User: What surface of the target does the binder cover?

Advisor: It covers a helical patch rich in tryptophan and leucine, plus neighbouring strands and an acidic loop, on a RimJ/RimL-family protein N-acetyltransferase from Micromonospora pattaloongensis. All structures and affinity outcomes here are computed, and none has been tested experimentally.

User: Here is the target: MRRVTAERPPVEMVGNCVVVRHFSPADATRLHEAILESVEHLAPWMPWAGLEPVDLADREKLVADWCELWQAGKDFNFGVFENGRLVGGCGLHRRIGPGGLEIGYWTRAGDTGRGIAREAVRCLVTGAFSMSNIAILEVHHDVANIASGRIPERLGFTFVEEREDGAVAPAEIGVERVWRLHRRDWDAVGPRS

The starting minibinder, our initial reference, is: MEELLETFKKALKKVERRAEKSEELYEKLLKFLEEYEELEEETDDEEERKIFYFFFYDFNFPR

Backbone model:
Amino acid sequence: MRRVTAERPPVEMVGNCVVVRHFSPADATRLHEAILESVEHLAPWMPWAGLEPVDLADREKLVADWCELWQAGKDFNFGVFENGRLVGGCGLHRRIGPGGLEIGYWTRAGDTGRGIAREAVRCLVTGAFSMSNIAILEVHHDVANIASGRIPERLGFTFVEEREDGAVAPAEIGVERVWRLHRRDWDAVGPRS
Amino acid sequence: MEELLETFKKALKKVERRAEKSEELYEKLLKFLEEYEELEEETDDEEERKIFYFFFYDFNFPR
């Protein structure tokens, strides 16, 4: 039973090549453009992408809903920016129970293969573990999504299991891999070299 | 529409399983289901498509 507003991560985190920050209403246009450019790239893995296009007003509503959830401490969505340009998105999600957050991420078409998602996730790990009640982070991805699995692997997450999950997006097989990182393991290693 | 509804049902089962572990996700799911059940028979296909869009985005993005 919850009686208190949940803790929030930092609104902005500066990485090596990117800034990872809270989506605000002013970002709706940037998000709109990035998604529309990326539909073909995202559609195999993201069921909503197959329903594009939606209009800017729908994007504005999406961002407004995210701001509400952020304020309530219930869900945390970030833009990934390189020199002020939106190059991806990521999030910390309350989906795995108390003390845990699930990490999600995507990269804008044309900006893949440059370590953007890995640096964004590194920022999120640091930000999440600044929250005193968070001890566990997880990444979940369909086994067919090989590229997504490389991020937790290279950041030192432990592979936990494969499990039936059900295929929803067109390229999914319906078996997911689960990767986990404990706070104590991150604190013991310190910043990645 | 039939294909979209099938995809929605699969996604709903995934969200229901995950909501067993997360009060935040459960509250979000209940709110969606209440809004969805209030849709009138006359809701056009475009409105319904957008409702599914927000469901998929809010519950499965990103992967």
């Amino acid at each position: 039973m919850r009686r208190v507003t949940a803790e929030r991560p930092p609104v902005e985190m500066v990485g090596n090549c990117v800034v990872v920050r809270h989506f605000s209403p002013a970002d709706a246009t940037r998000l709109h453009e990035a998604i529309l450019e990326s539909v073909e790239h995202l559609a195999p893995w993201m069921p909503w992408a197959g329903l594009e296009p939606v209009d800017l007003a729908d994007r504005e509503k999406l961002v407004a809903d995210w701001c509400e959830l952020w304020q309530a401490g219930k869900d945390f969505n970030f833009g990934v920016f390189e020199n002020g340009r939106l190059v991806g998105g990521c999030g910390l999600h309350r989906r795995i129970g108390p003390g845990g957050l699930e990490i999600g991420y995507w990269t804008r078409a044309g900006d893949t293969g440059r370590g953007i998602a890995r640096e964004a996730v590194r920022c999120l790990v640091t930000g999440a573990f600044s929250m005193s009640n968070i001890a566990i982070l997880e990444v979940h991805h369909d086994v067919a999504n090989i590229a997504s699995g490389r991020i937790p692997e290279r950041l030192g997450f432990t592979f936990v299991e494969e499990r039936e999950d059900g295929a929803v997006a067109p390229a999914e097989i319906g078996v997911e891999r689960v990767w986990r990182l404990h706070r104590r393991d991150w604190d013991a290693v310190g910043p990645r070299s | 529409m039939e294909e979209l509804l099938e995809t929605f049902k699969k996604a709903l089962k995934k969200v229901e399983r995950r909501a067993e572990k997360s009060e935040e996700l459960y509250e979000k799911l209940l709110k969606f289901l209440e809004e969805y059940e209030e849709l009138e028979e006359e809701t056009d296909d475009e409105e319904e498509r957008k409702i599914f869009y927000f469901f998929f985005y809010d519950f499965n993005f990103p992967r």

What do Phe52Ile and Tyr57Phe do to the binder?

Advisor: Predicted affinity increases, making this the reference. Both sit in helix 3. Position 52 only grazes target Leu51 either way, while Phe57 loses target Ile35 but keeps Trp48, Leu62 and Trp66. That greasy pocket may prefer a ring without a hydroxyl, though neither substitution is tested alone.

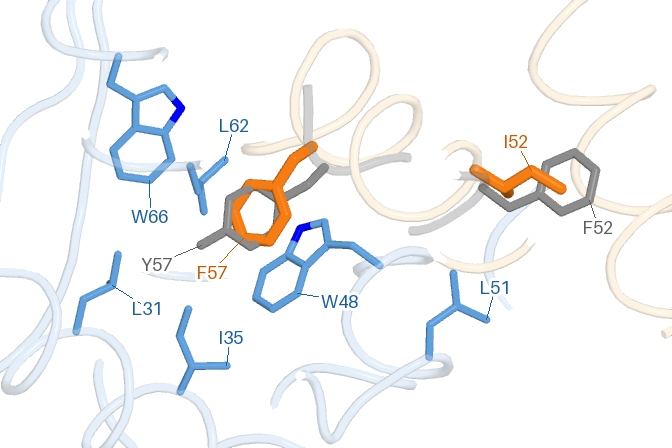
Tyr57Phe and Phe52Ile near target Trp48, Leu51, Leu62 and Trp66, with old side chains gray, new ones orange and target residues blue. Throughout, dashed lines are the polar contacts of just the one model drawn; a bond that most other predictions lack is treated as absent in the text.

User: What about Phe56Leu, also in helix 3?

Advisor: Predicted affinity is essentially unchanged, so the reference stays. Leucine loses target Leu51 but still rests against Pro47 and Trp48, suggesting that a smaller hydrophobe suffices.

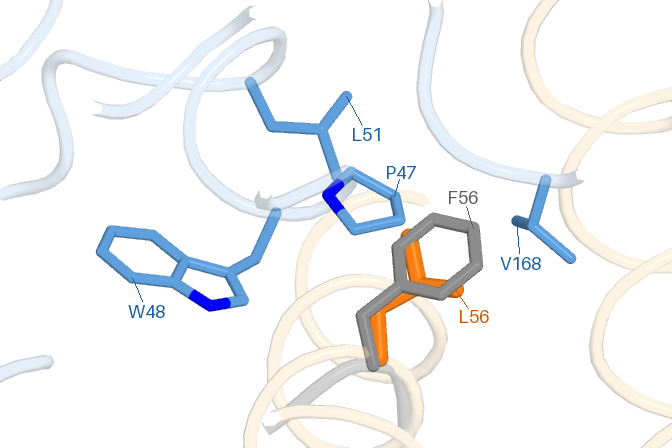
Phe56Leu beside target Pro47, Trp48 and Leu51.

User: And Lys21Thr with Tyr53Met?

Advisor: Predicted affinity decreases sharply. In helix 3, Tyr53 lies against target Trp48, Leu51, Glu52 and Val54 and hydrogen-bonds to Glu52 and Arg59; methionine keeps only Leu51 and Val54. Position 21, in helix 1, just brushes target Gly97 either way, so losing the tyrosine is the likelier cause.

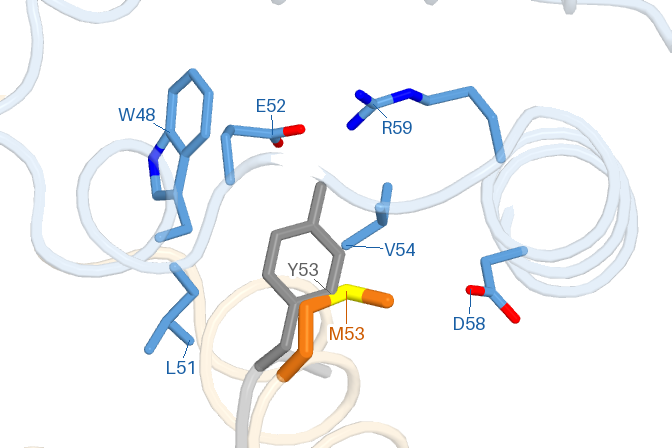
Tyr53Met among target Trp48, Leu51, Glu52, Val54 and Arg59.

User: How do Tyr53Asn and Pro62Gln fare?

Advisor: They bring a large decrease in predicted affinity. Asn53 hydrogen-bonds to target Glu52 and the Trp48 backbone but loses most of the ring's packing. In the binder's tail, Gln62 trades proline's fit against target His93, Gly104 and Tyr105 for a hydrogen bond to Glu102. Polar bonds seem poor compensation for that packing.

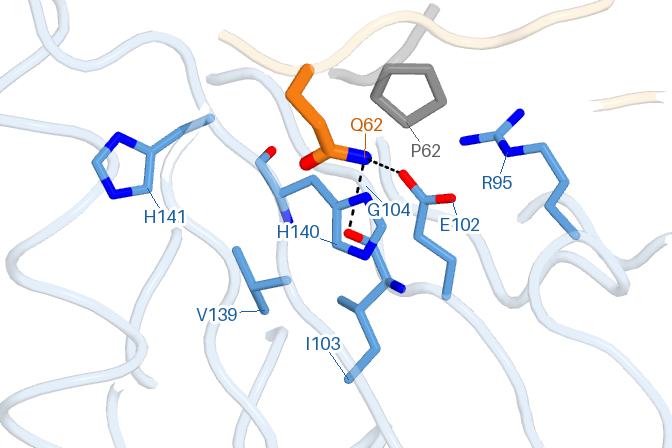
Pro62Gln near target Glu102 and Gly104, with the old binder laid onto the new pose.

User: Next, Lys14Arg and Tyr53Glu?

Advisor: Predicted affinity decreases steeply. In helix 1, Arg14 preserves lysine's contacts, including salt bridges to target Asp165 and Glu172. Glu53 retains only target Leu51 and puts negative charge near Glu52, which points to position 53 as the cause.

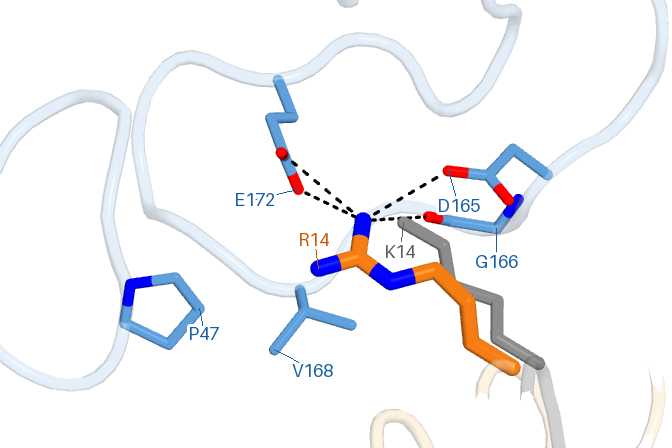
Lys14Arg beside target Asp165, Gly166, Val168 and Glu172.

User: What happens with Lys10Leu, Lys14Tyr, Tyr53Gly and Arg63Tyr?

Advisor: There is a large decrease in predicted affinity, and the binder cannot be placed reliably, so its new contacts are unknown. The substitutions remove Tyr53's ring, the charges that Lys14 and Arg63 use for salt bridges, and the marginally involved Lys10. Their effects cannot be separated.

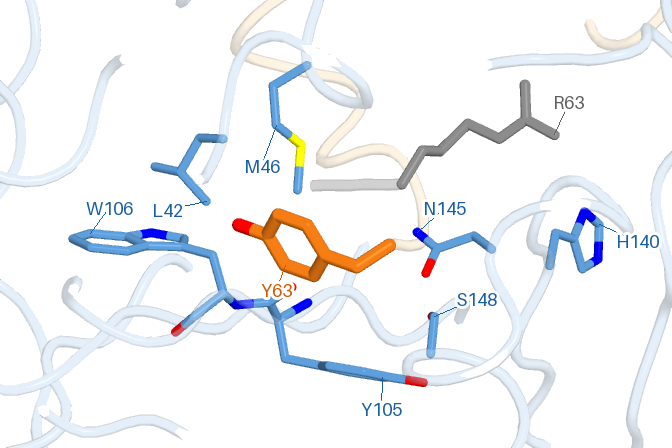
Arg63Tyr near target Tyr105, Trp106 and His140, with the variant laid onto the earlier pose.

User: And Arg17Asp, Phe59Gln, Phe61Leu and Arg63Asn?

Advisor: Predicted affinity decreases. Asp17 loses arginine's hydrogen bond to the target Asp165 backbone, and Leu61, in the tail, leaves target Trp48 and Trp106. Asn63 swaps a salt bridge with target Glu176 for hydrogen bonds to His140 and Asn145. Position 59 remains peripheral. Lost charge and lost aromatic packing could both contribute.

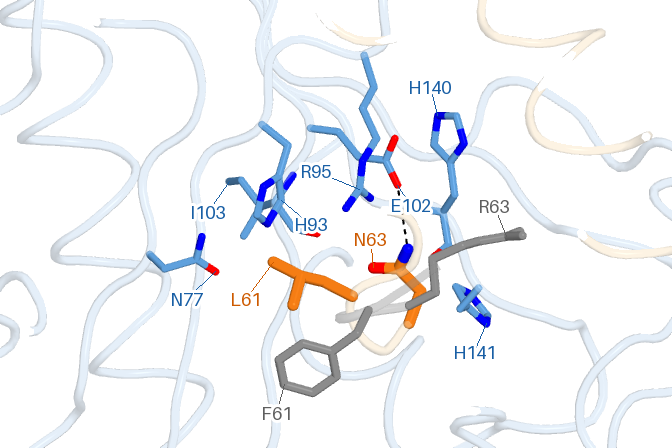
Arg63Asn and Phe61Leu near target His93, Arg95 and His140.

User: What does Asn60Leu do alone?

Advisor: It increases predicted affinity and joins the reference. At the end of helix 3, asparagine only skims target Arg95; leucine also skims Pro47. Such light contacts explain little, though leucine may suit the proline's nonpolar surface or steady the helix.

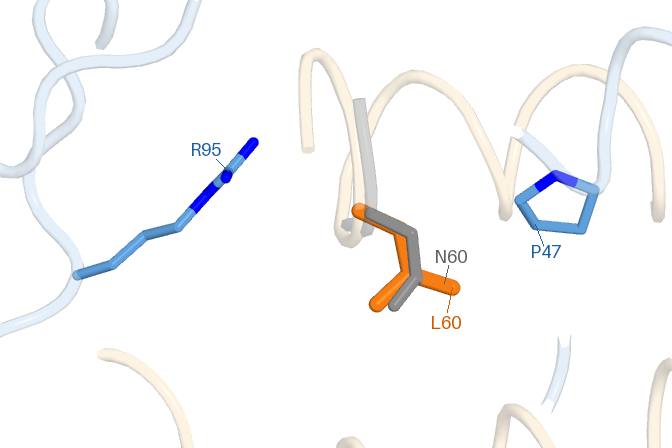
Asn60Leu near target Pro47 and Arg95.

User: How about Glu24Phe, Leu25Ile, Phe57Leu and Phe59Tyr?

Advisor: Predicted affinity decreases greatly. In helix 2, Phe24 exchanges target Arg94 for Leu69, Lys74 and Asp75, and Ile25 settles against Arg95. Tyr59 stays marginal. Leu57 loses target Trp66, while binder Phe61 loses Trp66 and Trp106. Loosened packing around these tryptophans may be responsible, but no substitution is isolated.

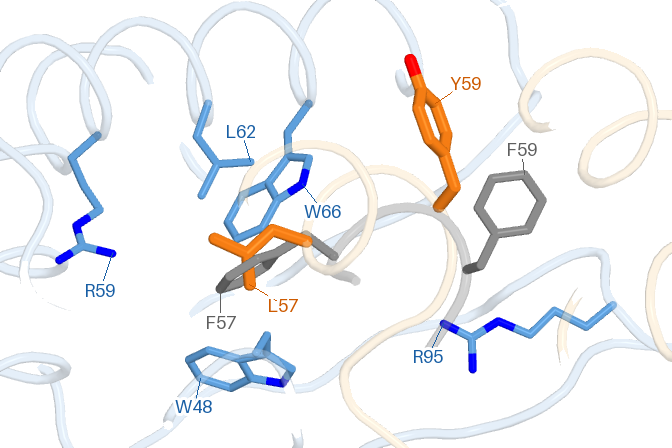
Phe57Leu and Phe59Tyr near target Trp48, Leu62, Trp66 and Arg95.

User: And Phe59His by itself?

Advisor: The result is a decrease in predicted affinity. Phenylalanine hardly reaches target Arg95, whereas histidine hydrogen-bonds to Asp65. However, the binder shifts, Lys14 loses target Gly166 and Val168, and binder Arg18 nears the like charges of target Arg95 and Arg163. The new bond apparently does not repay those costs.

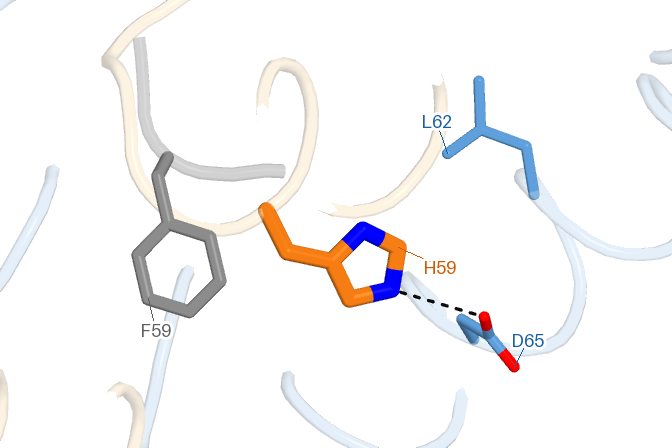
Phe59His near target Leu62 and Asp65, with the old binder laid onto the new pose.

User: What if Arg18Met accompanies Phe56Leu?

Advisor: Predicted affinity holds roughly level, and the reference stays. Met18, in helix 1, gives up salt bridges to target Asp165 and Glu176 and leans on Arg95. Leu56 again keeps target Pro47 and Trp48. Those bridges look dispensable, perhaps offset by new hydrogen bonds to the target backbone elsewhere.

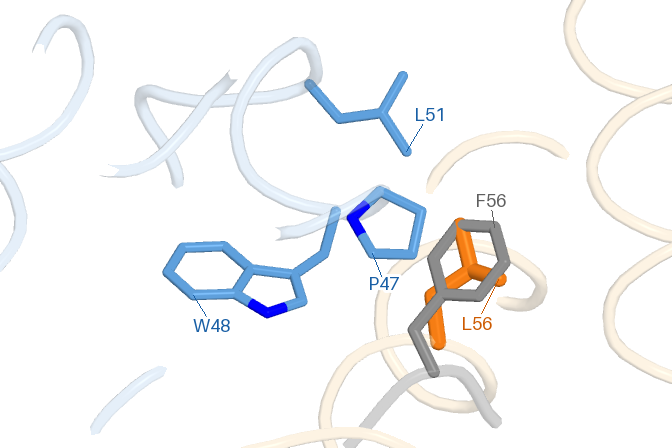
Phe56Leu with target Pro47, Trp48 and Leu51.

User: Then Phe57His and Asp58His?

Advisor: Little changes in predicted affinity, so neither is kept. His57 holds target Trp48 and Leu62 but loses Trp66. His58 replaces a largely idle aspartate and hydrogen-bonds to target Asp65, possibly balancing that loss.

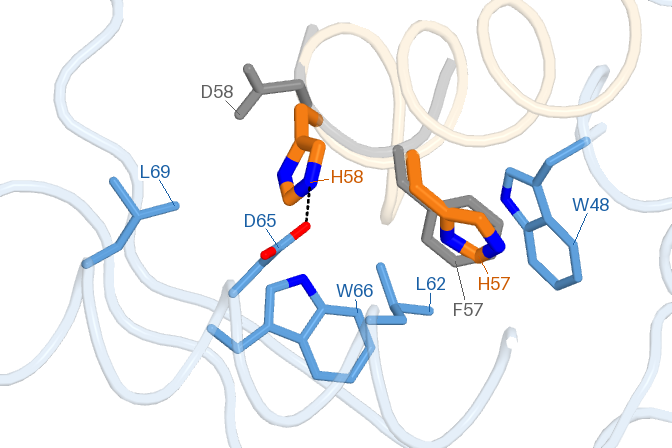
Phe57His and Asp58His near target Trp48, Leu62, Asp65 and Trp66.

User: What comes of Arg49Tyr, Phe56Leu, Phe57Met and Phe61Tyr?

Advisor: Predicted affinity increases, and all four enter the reference. In helix 3, Tyr49 turns a glancing contact with target Leu51 into packing and a backbone hydrogen bond, while Leu56 and Met57 keep their predecessors' partners. Tyr61 retains the target tryptophans and loses a backbone bond to His93, but reaches Asn77 and hydrogen-bonds to Trp106. The tyrosines plausibly help by combining packing with polar bonds, though the credit belongs to the set.

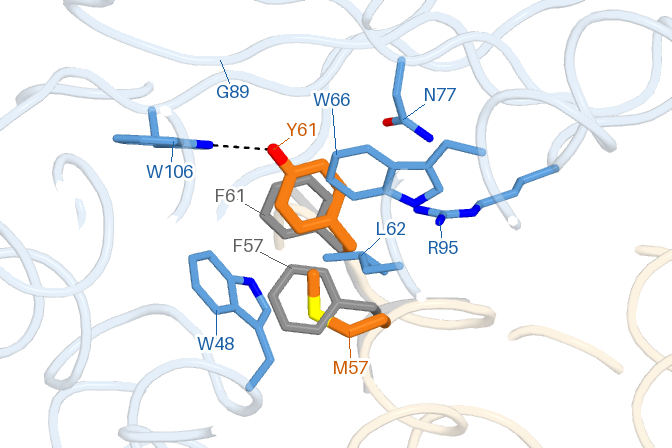
Phe61Tyr and Phe57Met among target Trp48, Leu62, Trp66, Asn77 and Trp106.

User: And Arg18His, Lys21Trp, Leu25Arg and Tyr49Met?

Advisor: Together they decrease predicted affinity. His18 reduces a salt bridge with target Asp165 to a hydrogen bond, Trp21 loses target Arg163, and the previously idle position 25 brings positive charge beside target Arg95. Met49 still touches target Leu51, but without the hydrogen bond. Any of these could contribute.

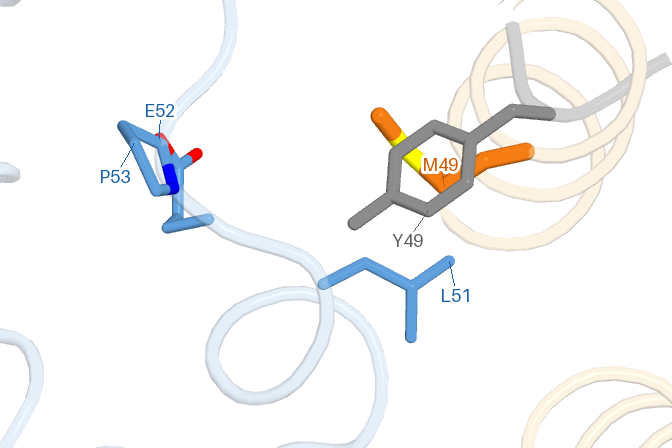
Tyr49Met beside target Leu51, Glu52 and Pro53.

User: What about Tyr49Asn, Phe54Glu, Tyr61Phe and Arg63Tyr?

Advisor: Predicted affinity decreases markedly. Asn49 lets go of target Leu51. Glu54 trades packing against target Asp58, Lys61 and Leu62 for a salt bridge to Lys61, and Phe61 loses tyrosine's hydrogen bonds. Tyr63 reaches target Trp66 and Trp106 but abandons salt bridges to Glu102, Asp165 and Glu176. The combined losses probably outweigh the new contacts.

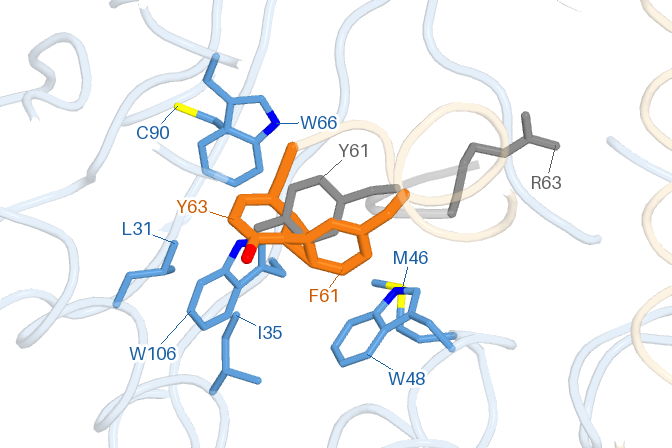
Arg63Tyr and Tyr61Phe near target Trp48, Trp66 and Trp106, with the old binder laid onto the new pose.

User: Which design is best overall?

Advisor: The reference from round 13, whose predicted affinity is far above the start's and whose interface is confidently modelled. It carries Arg49Tyr, Phe52Ile, Phe56Leu, Tyr57Met, Asn60Leu and Phe61Tyr: MEELLETFKKALKKVERRAEKSEELYEKLLKFLEEYEELEEETDDEEEYKIIYFFLMDFLYPR

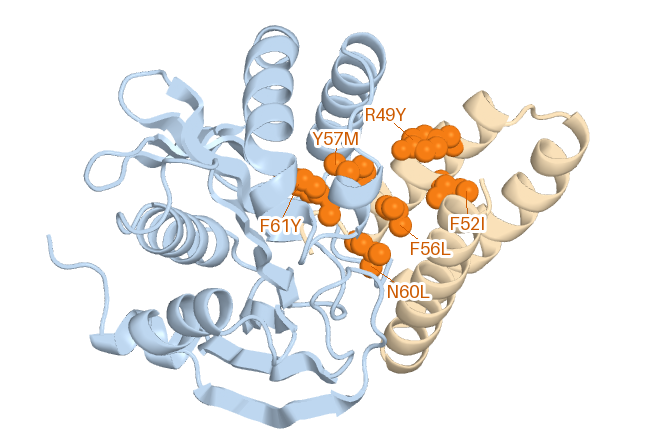
The final complex, with the target pale blue, the binder pale orange and side chains that differ from the start as orange spheres.

User: So what does this target want from a binder?

Advisor: The predictions favor hydrophobic side chains along helix 3, facing target Pro47, Trp48, Leu51, Leu62 and Trp66. Tyr53 appears central, since every variant replacing it fares far worse, although always alongside other substitutions. Around it, the favored design has Tyr49, Phe54 and Leu60, with leucine or phenylalanine at 56 and methionine or phenylalanine at 57. In the tail, the predictions favor an aromatic at 61 among the target's tryptophans, with Pro62 beside it. Positive charges at binder positions 14 and 63 suit the target's acidic residues.

They argue against histidine at 59 and, less directly, against positive charge beside target Arg95 or trading broad packing for an isolated polar bond.